Side-chain requirements of an antibody Fv designed against a CooT family protein

The target was a bacterial nickel-binding protein of the CooT family. Its modelled binding site spanned several strands and their adjoining loops, with a run of charged residues beside a largely hydrophobic patch.

Target sequence: MCQSTVYLRRDGREEELLRDAILVEPCEGGTRIQGLFEGPQVVPARIAVIDLLKHRVVLEPEPAR

Starting Fv: VH: QVQLVQSGAEVKKPGASVKVSCKGSGYNFTWDYIHWVRQAPGQRLEWIGEILVGFGKTKYNQKFKGRVTLTVDISASTAYMELSSLRSEDTAVYYCARDPFGYYAYFDIWGQGTLVTVSS VL: DVVMTQSPLSLPVTPGEPASISCRSSQSLLNSDGNNDLNWYLQKPGQSPQLLIYGASNRFSGVPDRFSGSGSGTDFTLKISRVEAEDVGVYYCMQHLQYPYTFGQGTKVEIK

Backbone model:
Amino acid sequence: MCQSTVYLRRDGREEELLRDAILVEPCEGGTRIQGLFEGPQVVPARIAVIDLLKHRVVLEPEPAR
Amino acid sequence: QVQLVQSGAEVKKPGASVKVSCKGSGYNFTWDYIHWVRQAPGQRLEWIGEILVGFGKTKYNQKFKGRVTLTVDISASTAYMELSSLRSEDTAVYYCARDPFGYYAYFDIWGQGTLVTVSS
Amino acid sequence: DVVMTQSPLSLPVTPGEPASISCRSSQSLLNSDGNNDLNWYLQKPGQSPQLLIYGASNRFSGVPDRFSGSGSGTDFTLKISRVEAEDVGVYYCMQHLQYPYTFGQGTKVEIK
């Protein structure tokens, strides 16, 4: 099982949200993410990048305009 | 309507700590950033730090690193700023401000401010 | 830290006349997406600050169109086409390109 780090990108910067994600899934209201032994959370953002070599997923909020 | 309501004014002695609360009203506090900004008498606004609600991720102005802690209680829709080792220079009005998810440091809603006075 | 410098620091105006406030940053505020990370706030007497302009030139919801922002990189301007009595207060520019976010000194606009 490959664990990935989920980041939130805004204003040209990335912030780590979840280090050991085992689930990243588009859903109503955004993207569902879940860490090992944790319940899922829905982040109001879409998947922008999936980098399998670096084990990273980047989420972006919808533009507020 | 939607507002941020802060705790009341505080008078502290040098060396003490203060914890200011910022309660969200009329909206769900789940995913915003809450920023803290202060204004000493006659001085410019000064950014203290931010916290991403829901994940508890923080960024601090290095000027305050080691003395400031930002926290949130999601079930109470309340953010907190704790500042320790107070000095007279920390006398200021402290504001919380909302930065809605998906915006760029908007600070679209501000609390009413909390005066913290540090005097010996 | 990015230093923000405003000019003038005091700006007495006659109602109905235009006003112009300058803000200069010590480095470019263009981010990697091509947007300027520069906001303008107004703090009316006895009140908390309120957002006027974001992204250098975009009016926040509910802000009258007599307010406009312009500029890019290091030089920014806030203009009020016709100052009204309710516009008095201290205007601040703020950069959010990099931490820590920093404000200008403020420009106090007052009626003559």

All structures and outcomes described here were computational predictions, and none was tested by experiment. Binder residues are labelled HC (heavy chain) or LC (light chain), and residues without a label belong to the target. Numbering is sequential along each chain.

In the starting design, which served as the first running best, HC Trp31, HC Phe55 and HC Phe101 covered the hydrophobic patch around Val43. HC Tyr33, HC Glu50 and HC Asp99 engaged Arg10, while the light chain formed hydrogen bonds with Asp11, Arg13 and Arg65.

1. The mutation LC p.Tyr99Arg left predicted binding essentially unchanged. The tyrosine had rested against Arg13, whereas the arginine formed a salt bridge with Glu15 but lay near the positive charges of Arg10 and Arg13. Attraction and repulsion may have cancelled, although polar contacts also shifted elsewhere. The starting design was retained.

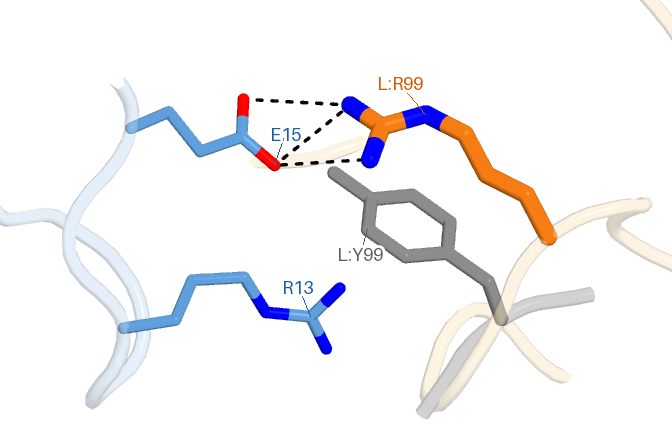
LC p.Tyr99Arg is shown with Arg13 and Glu15, with the old side chain in gray, the new one in orange and target residues in blue. In every panel, a dashed line is a polar contact in that particular model; the text follows the consensus of the predictions, so the two can differ.

2. The variant HC p.Lys57Pro was expected to be a weaker binder and was set aside. The lysine had lain against Leu17, and the variant could not be placed reliably on the target. Proline lacks lysine's reach and restricts the backbone, so it may have distorted CDR-H2, the loop that also carried HC Phe55.

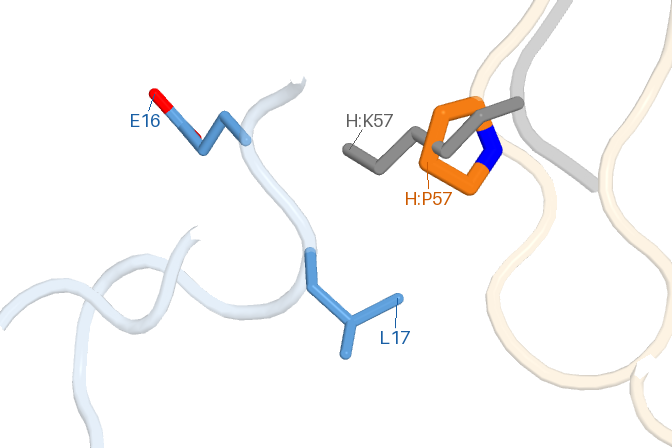
HC p.Lys57Pro is shown with target residues Glu16 and Leu17.

3. For HC p.Tyr33Gln, the predicted effect was strongly negative, and the tyrosine was kept. It had both packed against Arg10 and hydrogen-bonded to it, and no dependable complex emerged with glutamine. Since glutamine can also form hydrogen bonds, the ring's flat surface or its positioning of the hydroxyl probably mattered.

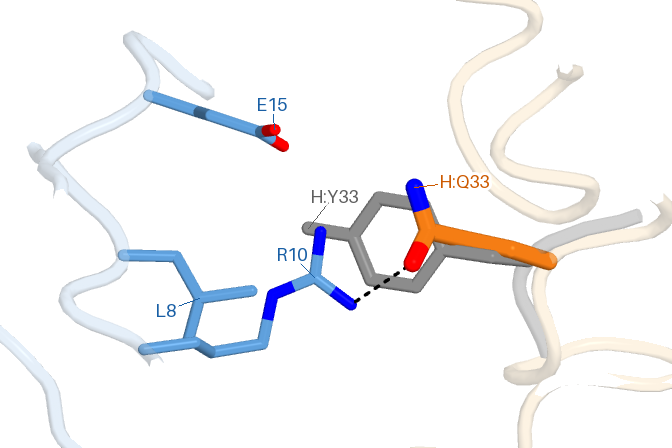
HC p.Tyr33Gln is shown with target residues Leu8, Arg10 and Glu15.

4. HC p.Phe55Thr was expected to give a much weaker binder and was not adopted. The phenylalanine had contacted Leu17, Ile33, Gln41 and Val43, while the variant's position on the target was uncertain. A short, partly polar side chain presumably could not cover this broad, mostly nonpolar surface.

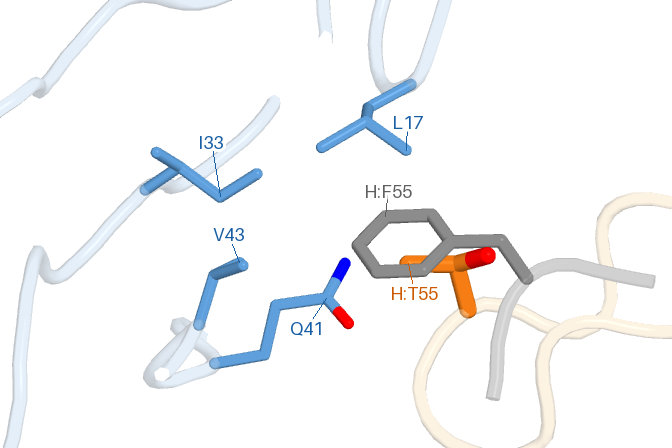
HC p.Phe55Thr is shown with target residues Leu17, Ile33, Gln41 and Val43.

5. The predicted effect of HC p.Trp31Leu was roughly neutral, so the running best stood. Leucine preserved the tryptophan's packing against Val43 and Pro44 but lost Val42, while HC Lys57 gained a salt bridge with Glu16. A smaller hydrophobic residue thus appeared adequate here, possibly helped by the new ion pair.

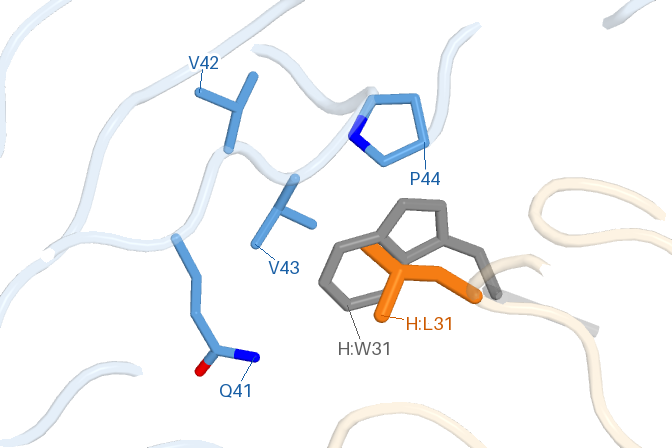
HC p.Trp31Leu is shown with target residues Gln41, Val42, Val43 and Pro44.

6. LC p.Asp37Glu had a negative predicted effect and was discarded. The aspartate had sat near the similarly charged Asp11. Glutamate kept that charge on a longer side chain and may have increased repulsion or crowding, but the modelled arrangement was too uncertain to show either.

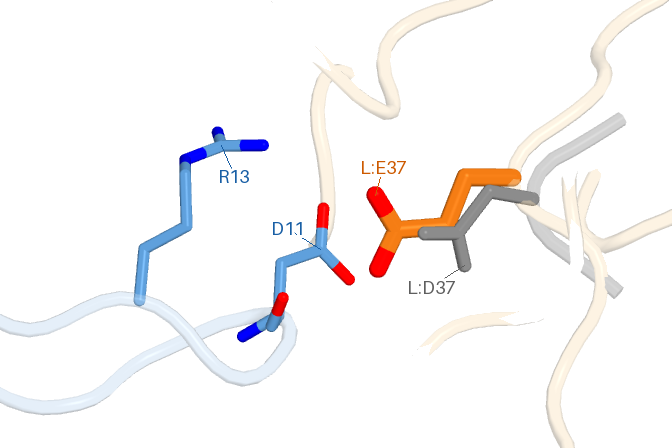
LC p.Asp37Glu is shown with target residues Asp11 and Arg13.

7. With HC p.Phe55Tyr, the Fv was expected to be a far weaker binder, and phenylalanine was retained. The variant had no trustworthy binding geometry, although it differed by only a hydroxyl group. The surroundings of the original ring, including Leu17, Ile33 and Val43, may have offered that group too little room or no suitable hydrogen-bond partner.

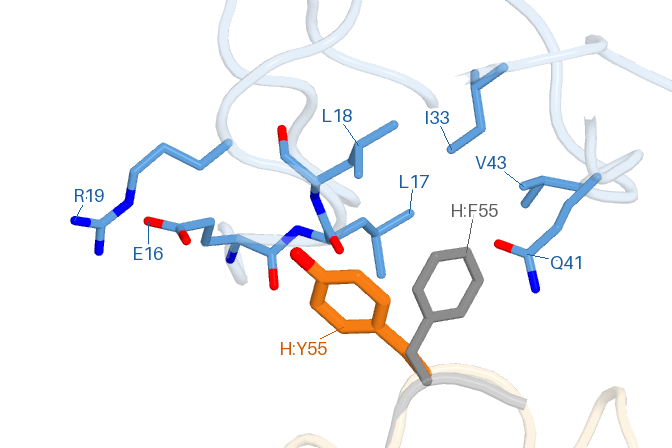
HC p.Phe55Tyr is laid onto the earlier design's pose, among target residues including Leu17, Ile33, Gln41 and Val43.

8. HC p.Phe55Gly produced a large negative predicted effect and was rejected. It removed the side chain that had reached Leu17, Ile33, Gln41 and Val43, and the complex could no longer be modelled with confidence. Lost hydrophobic burial was the likely cause, perhaps compounded by a more flexible loop.

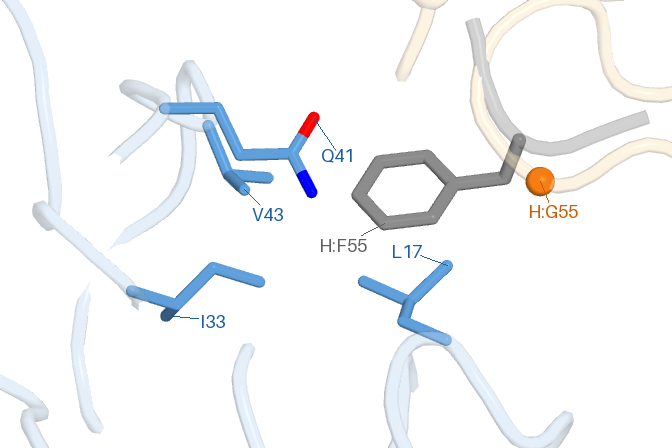
HC p.Phe55Gly is shown with target residues Leu17, Ile33, Gln41 and Val43.

9. The variant HC p.Gly102Asn was expected to be a much stronger binder and became the running best. Glycine had only grazed Pro61, Glu62 and Ala64, whereas asparagine packed against Ala64 and hydrogen-bonded to Arg10 through its backbone. The backbones of HC Pro100 and HC Tyr104 also gained bonds to Arg10, and HC Tyr103 paired with Glu62, main chain to main chain. Because these bonds came from the binder's backbone, asparagine probably acted by favoring a CDR-H3 shape that fitted the target.

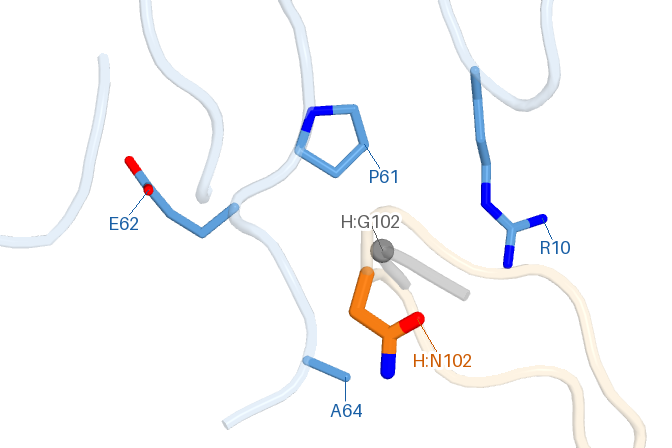
HC p.Gly102Asn is shown with target residues Arg10, Pro61, Glu62 and Ala64.

10. On this background, the predicted effect of HC p.Phe101Tyr was strongly negative, and the mutation was dropped. Tyrosine kept the packing against Pro44 and Pro61 and added a hydrogen bond to the Pro44 backbone, but lost Leu8 and Val43. HC Asn102 also parted from Ala64, and HC Tyr103 lost its bond with Glu62. The hydroxyl seemed to have displaced the ring from the hydrophobic patch, a cost that a new salt bridge between HC Glu50 and Arg13 did not repay.

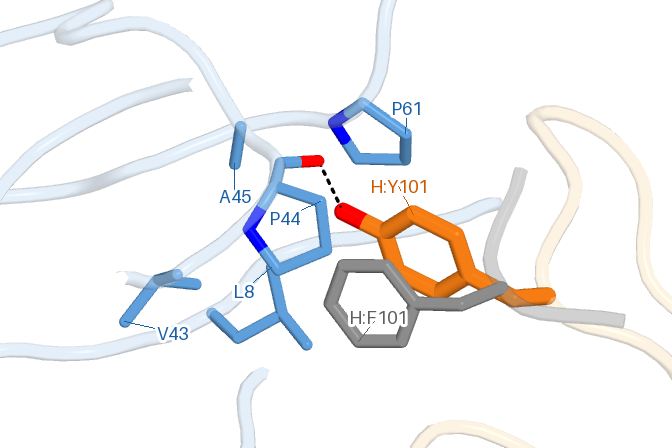
HC p.Phe101Tyr is shown with target residues Leu8, Val43, Pro44, Ala45 and Pro61.

11. LC p.Tyr101Val was predicted to weaken binding and was not carried forward. Tyrosine had hydrogen-bonded to Arg13, whereas valine, shorter and without a polar group, made no persistent contact. LC His96 gained a bond to Arg13, but LC Ser32 lost its bond to the Gly12 backbone and LC Asp33 its salt bridge with Arg9. The tyrosine may therefore have helped to seat the light chain against this charged segment.

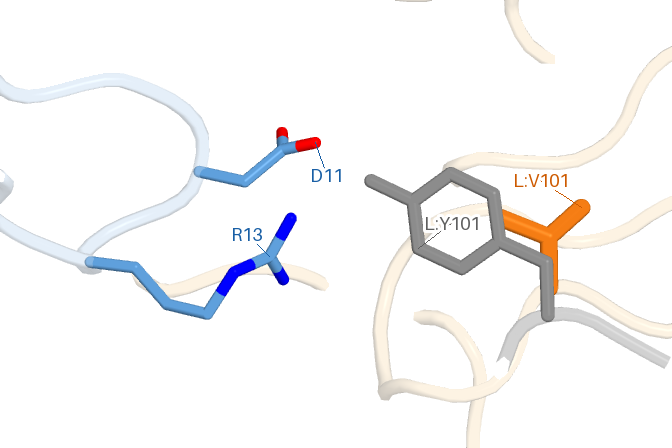
LC p.Tyr101Val is shown with target residues Asp11 and Arg13.

12. For HC p.Ala105Arg, the predicted effect was positive, and the variant, which also carried HC Asn102, became the running best. Alanine had scarcely reached Arg10 and Asp11. Arginine packed against both, hydrogen-bonded to the Arg10 backbone and bonded to Asp11 through its own backbone. HC Tyr103 additionally settled against Arg9, Glu60 and Pro61. This closer fit apparently outweighed the nearby positive charges of Arg10 and Arg13 and the loss of hydrogen bonds from LC Asn31 and LC His96 to Asp11.

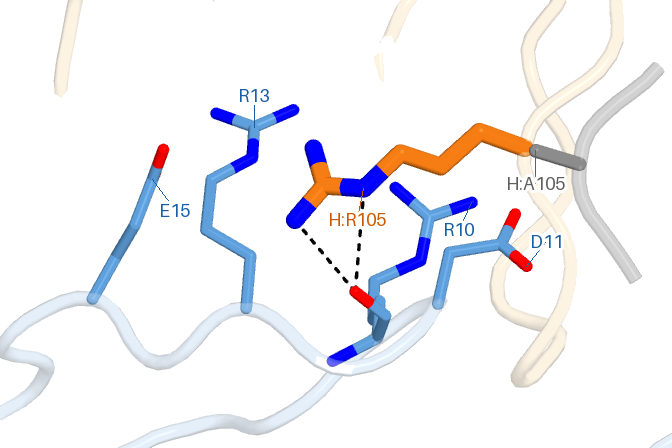
HC p.Ala105Arg is shown with target residues Arg10, Asp11, Arg13 and Glu15.

13. The variant HC p.Arg105Gly was expected to be a far weaker binder, so the arginine stayed. The packing and hydrogen bonds at Arg10 and Asp11 gave way to a marginal contact with Arg10. HC Asn102 also lost its bond to Arg10, and HC Tyr103 shifted its packing from Arg9 and Arg10 to Ala64. This suggested that the arginine both gripped the target and supported the surrounding loop.

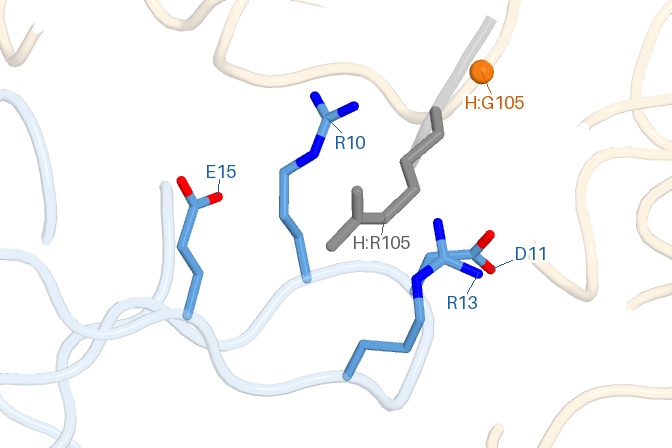
HC p.Arg105Gly is shown with target residues Arg10, Asp11, Arg13 and Glu15.

14. HC p.Phe55Asn had a negative predicted effect, leaving the running best in place. Of the phenylalanine's partners, Leu17, Ile33, Gln41 and Val43, asparagine only brushed Leu17. Despite some new contacts elsewhere, HC Trp31 lost its packing against Val42, as did HC Lys57 against Leu17. A small polar amide appeared poorly matched to this hydrophobic surface.

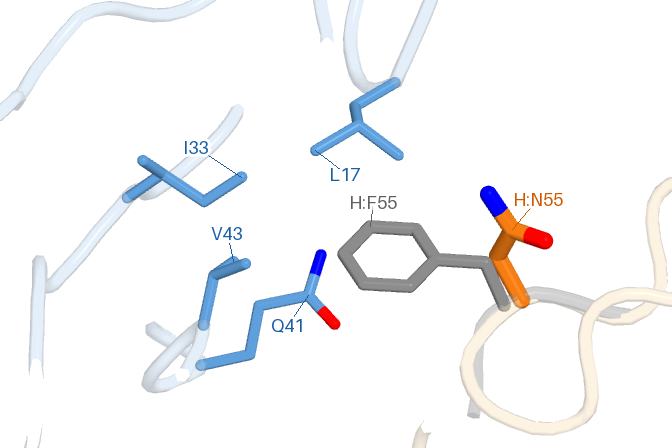
HC p.Phe55Asn is shown with target residues Leu17, Ile33, Gln41 and Val43.

15. HC p.Pro100Val was expected to yield a weaker binder and was not kept. Both residues made the same backbone hydrogen bond to Arg10, so their own contacts did not explain the result. Elsewhere, HC Tyr103 lost its packing against Arg9, Glu60 and Pro61, while Asp11 gained polar contacts, including a salt bridge with HC Arg105. Proline's rigidity may have held CDR-H3 in the shape that allowed this packing.

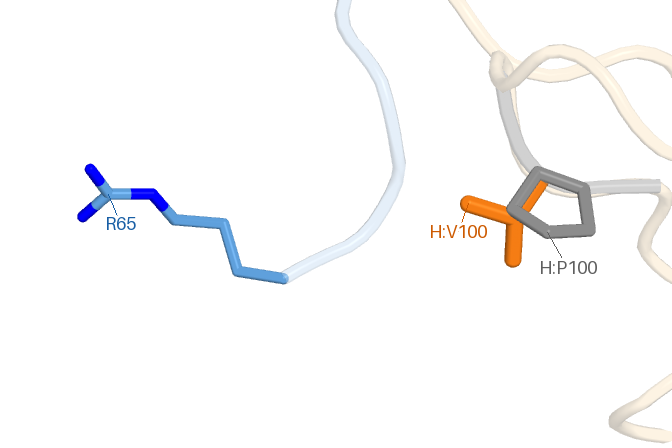
HC p.Pro100Val is shown with target residue Arg65.

16. HC p.Gly54Arg made no appreciable difference to predicted binding, and glycine was retained. Arginine turned a faint contact with Gln41 into a hydrogen bond, but the adjacent HC Phe55 lost its packing against Ile33 and Val43. The new bond, together with contacts gained between HC Tyr33 and Glu15, may have offset that loss.

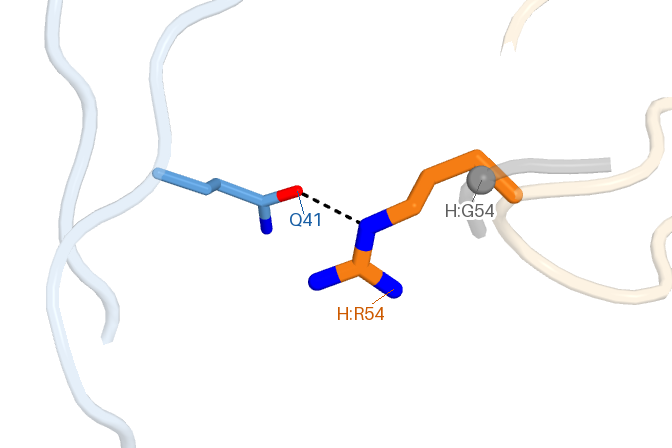
HC p.Gly54Arg is shown with target residue Gln41.

The best design overall was variant 12, which combined HC p.Gly102Asn and HC p.Ala105Arg. It was expected to be a much stronger binder than the starting Fv, although its interface was predicted with only moderate confidence.

Final Fv: VH: QVQLVQSGAEVKKPGASVKVSCKGSGYNFTWDYIHWVRQAPGQRLEWIGEILVGFGKTKYNQKFKGRVTLTVDISASTAYMELSSLRSEDTAVYYCARDPFNYYRYFDIWGQGTLVTVSS VL: DVVMTQSPLSLPVTPGEPASISCRSSQSLLNSDGNNDLNWYLQKPGQSPQLLIYGASNRFSGVPDRFSGSGSGTDFTLKISRVEAEDVGVYYCMQHLQYPYTFGQGTKVEIK

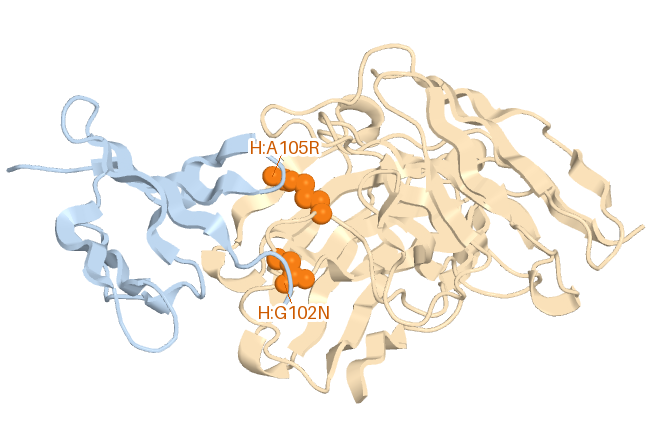
The final complex is shown with the target in pale blue, the binder in pale orange and the side chains that differ from the start as orange spheres.

Taken together, the predictions favored a binder that covered the hydrophobic patch with nonpolar rings and met the segment from Arg9 to Arg13 with close packing and hydrogen bonds, many involving backbone atoms. On the patch, they preferred phenylalanine at HC 55 and HC 101, while HC 31 accepted either tryptophan or leucine. Along the charged segment, they favored tyrosine at HC 33 for Arg10 and at LC 101 for Arg13. In CDR-H3, they favored a rigid proline at HC 100, asparagine at HC 102 and a long arginine at HC 105, probably in part for the loop shape these residues supported.

The predictions disfavored adding a hydroxyl to either phenylalanine, shortening HC Phe55 or the two tyrosines, placing proline at HC 57 or glycine at HC 105, and lengthening the acidic side chain at LC 37. A new hydrogen bond or salt bridge was no guarantee of stronger predicted binding, and both gains came where a larger side chain replaced a small CDR-H3 residue that had hardly reached the target.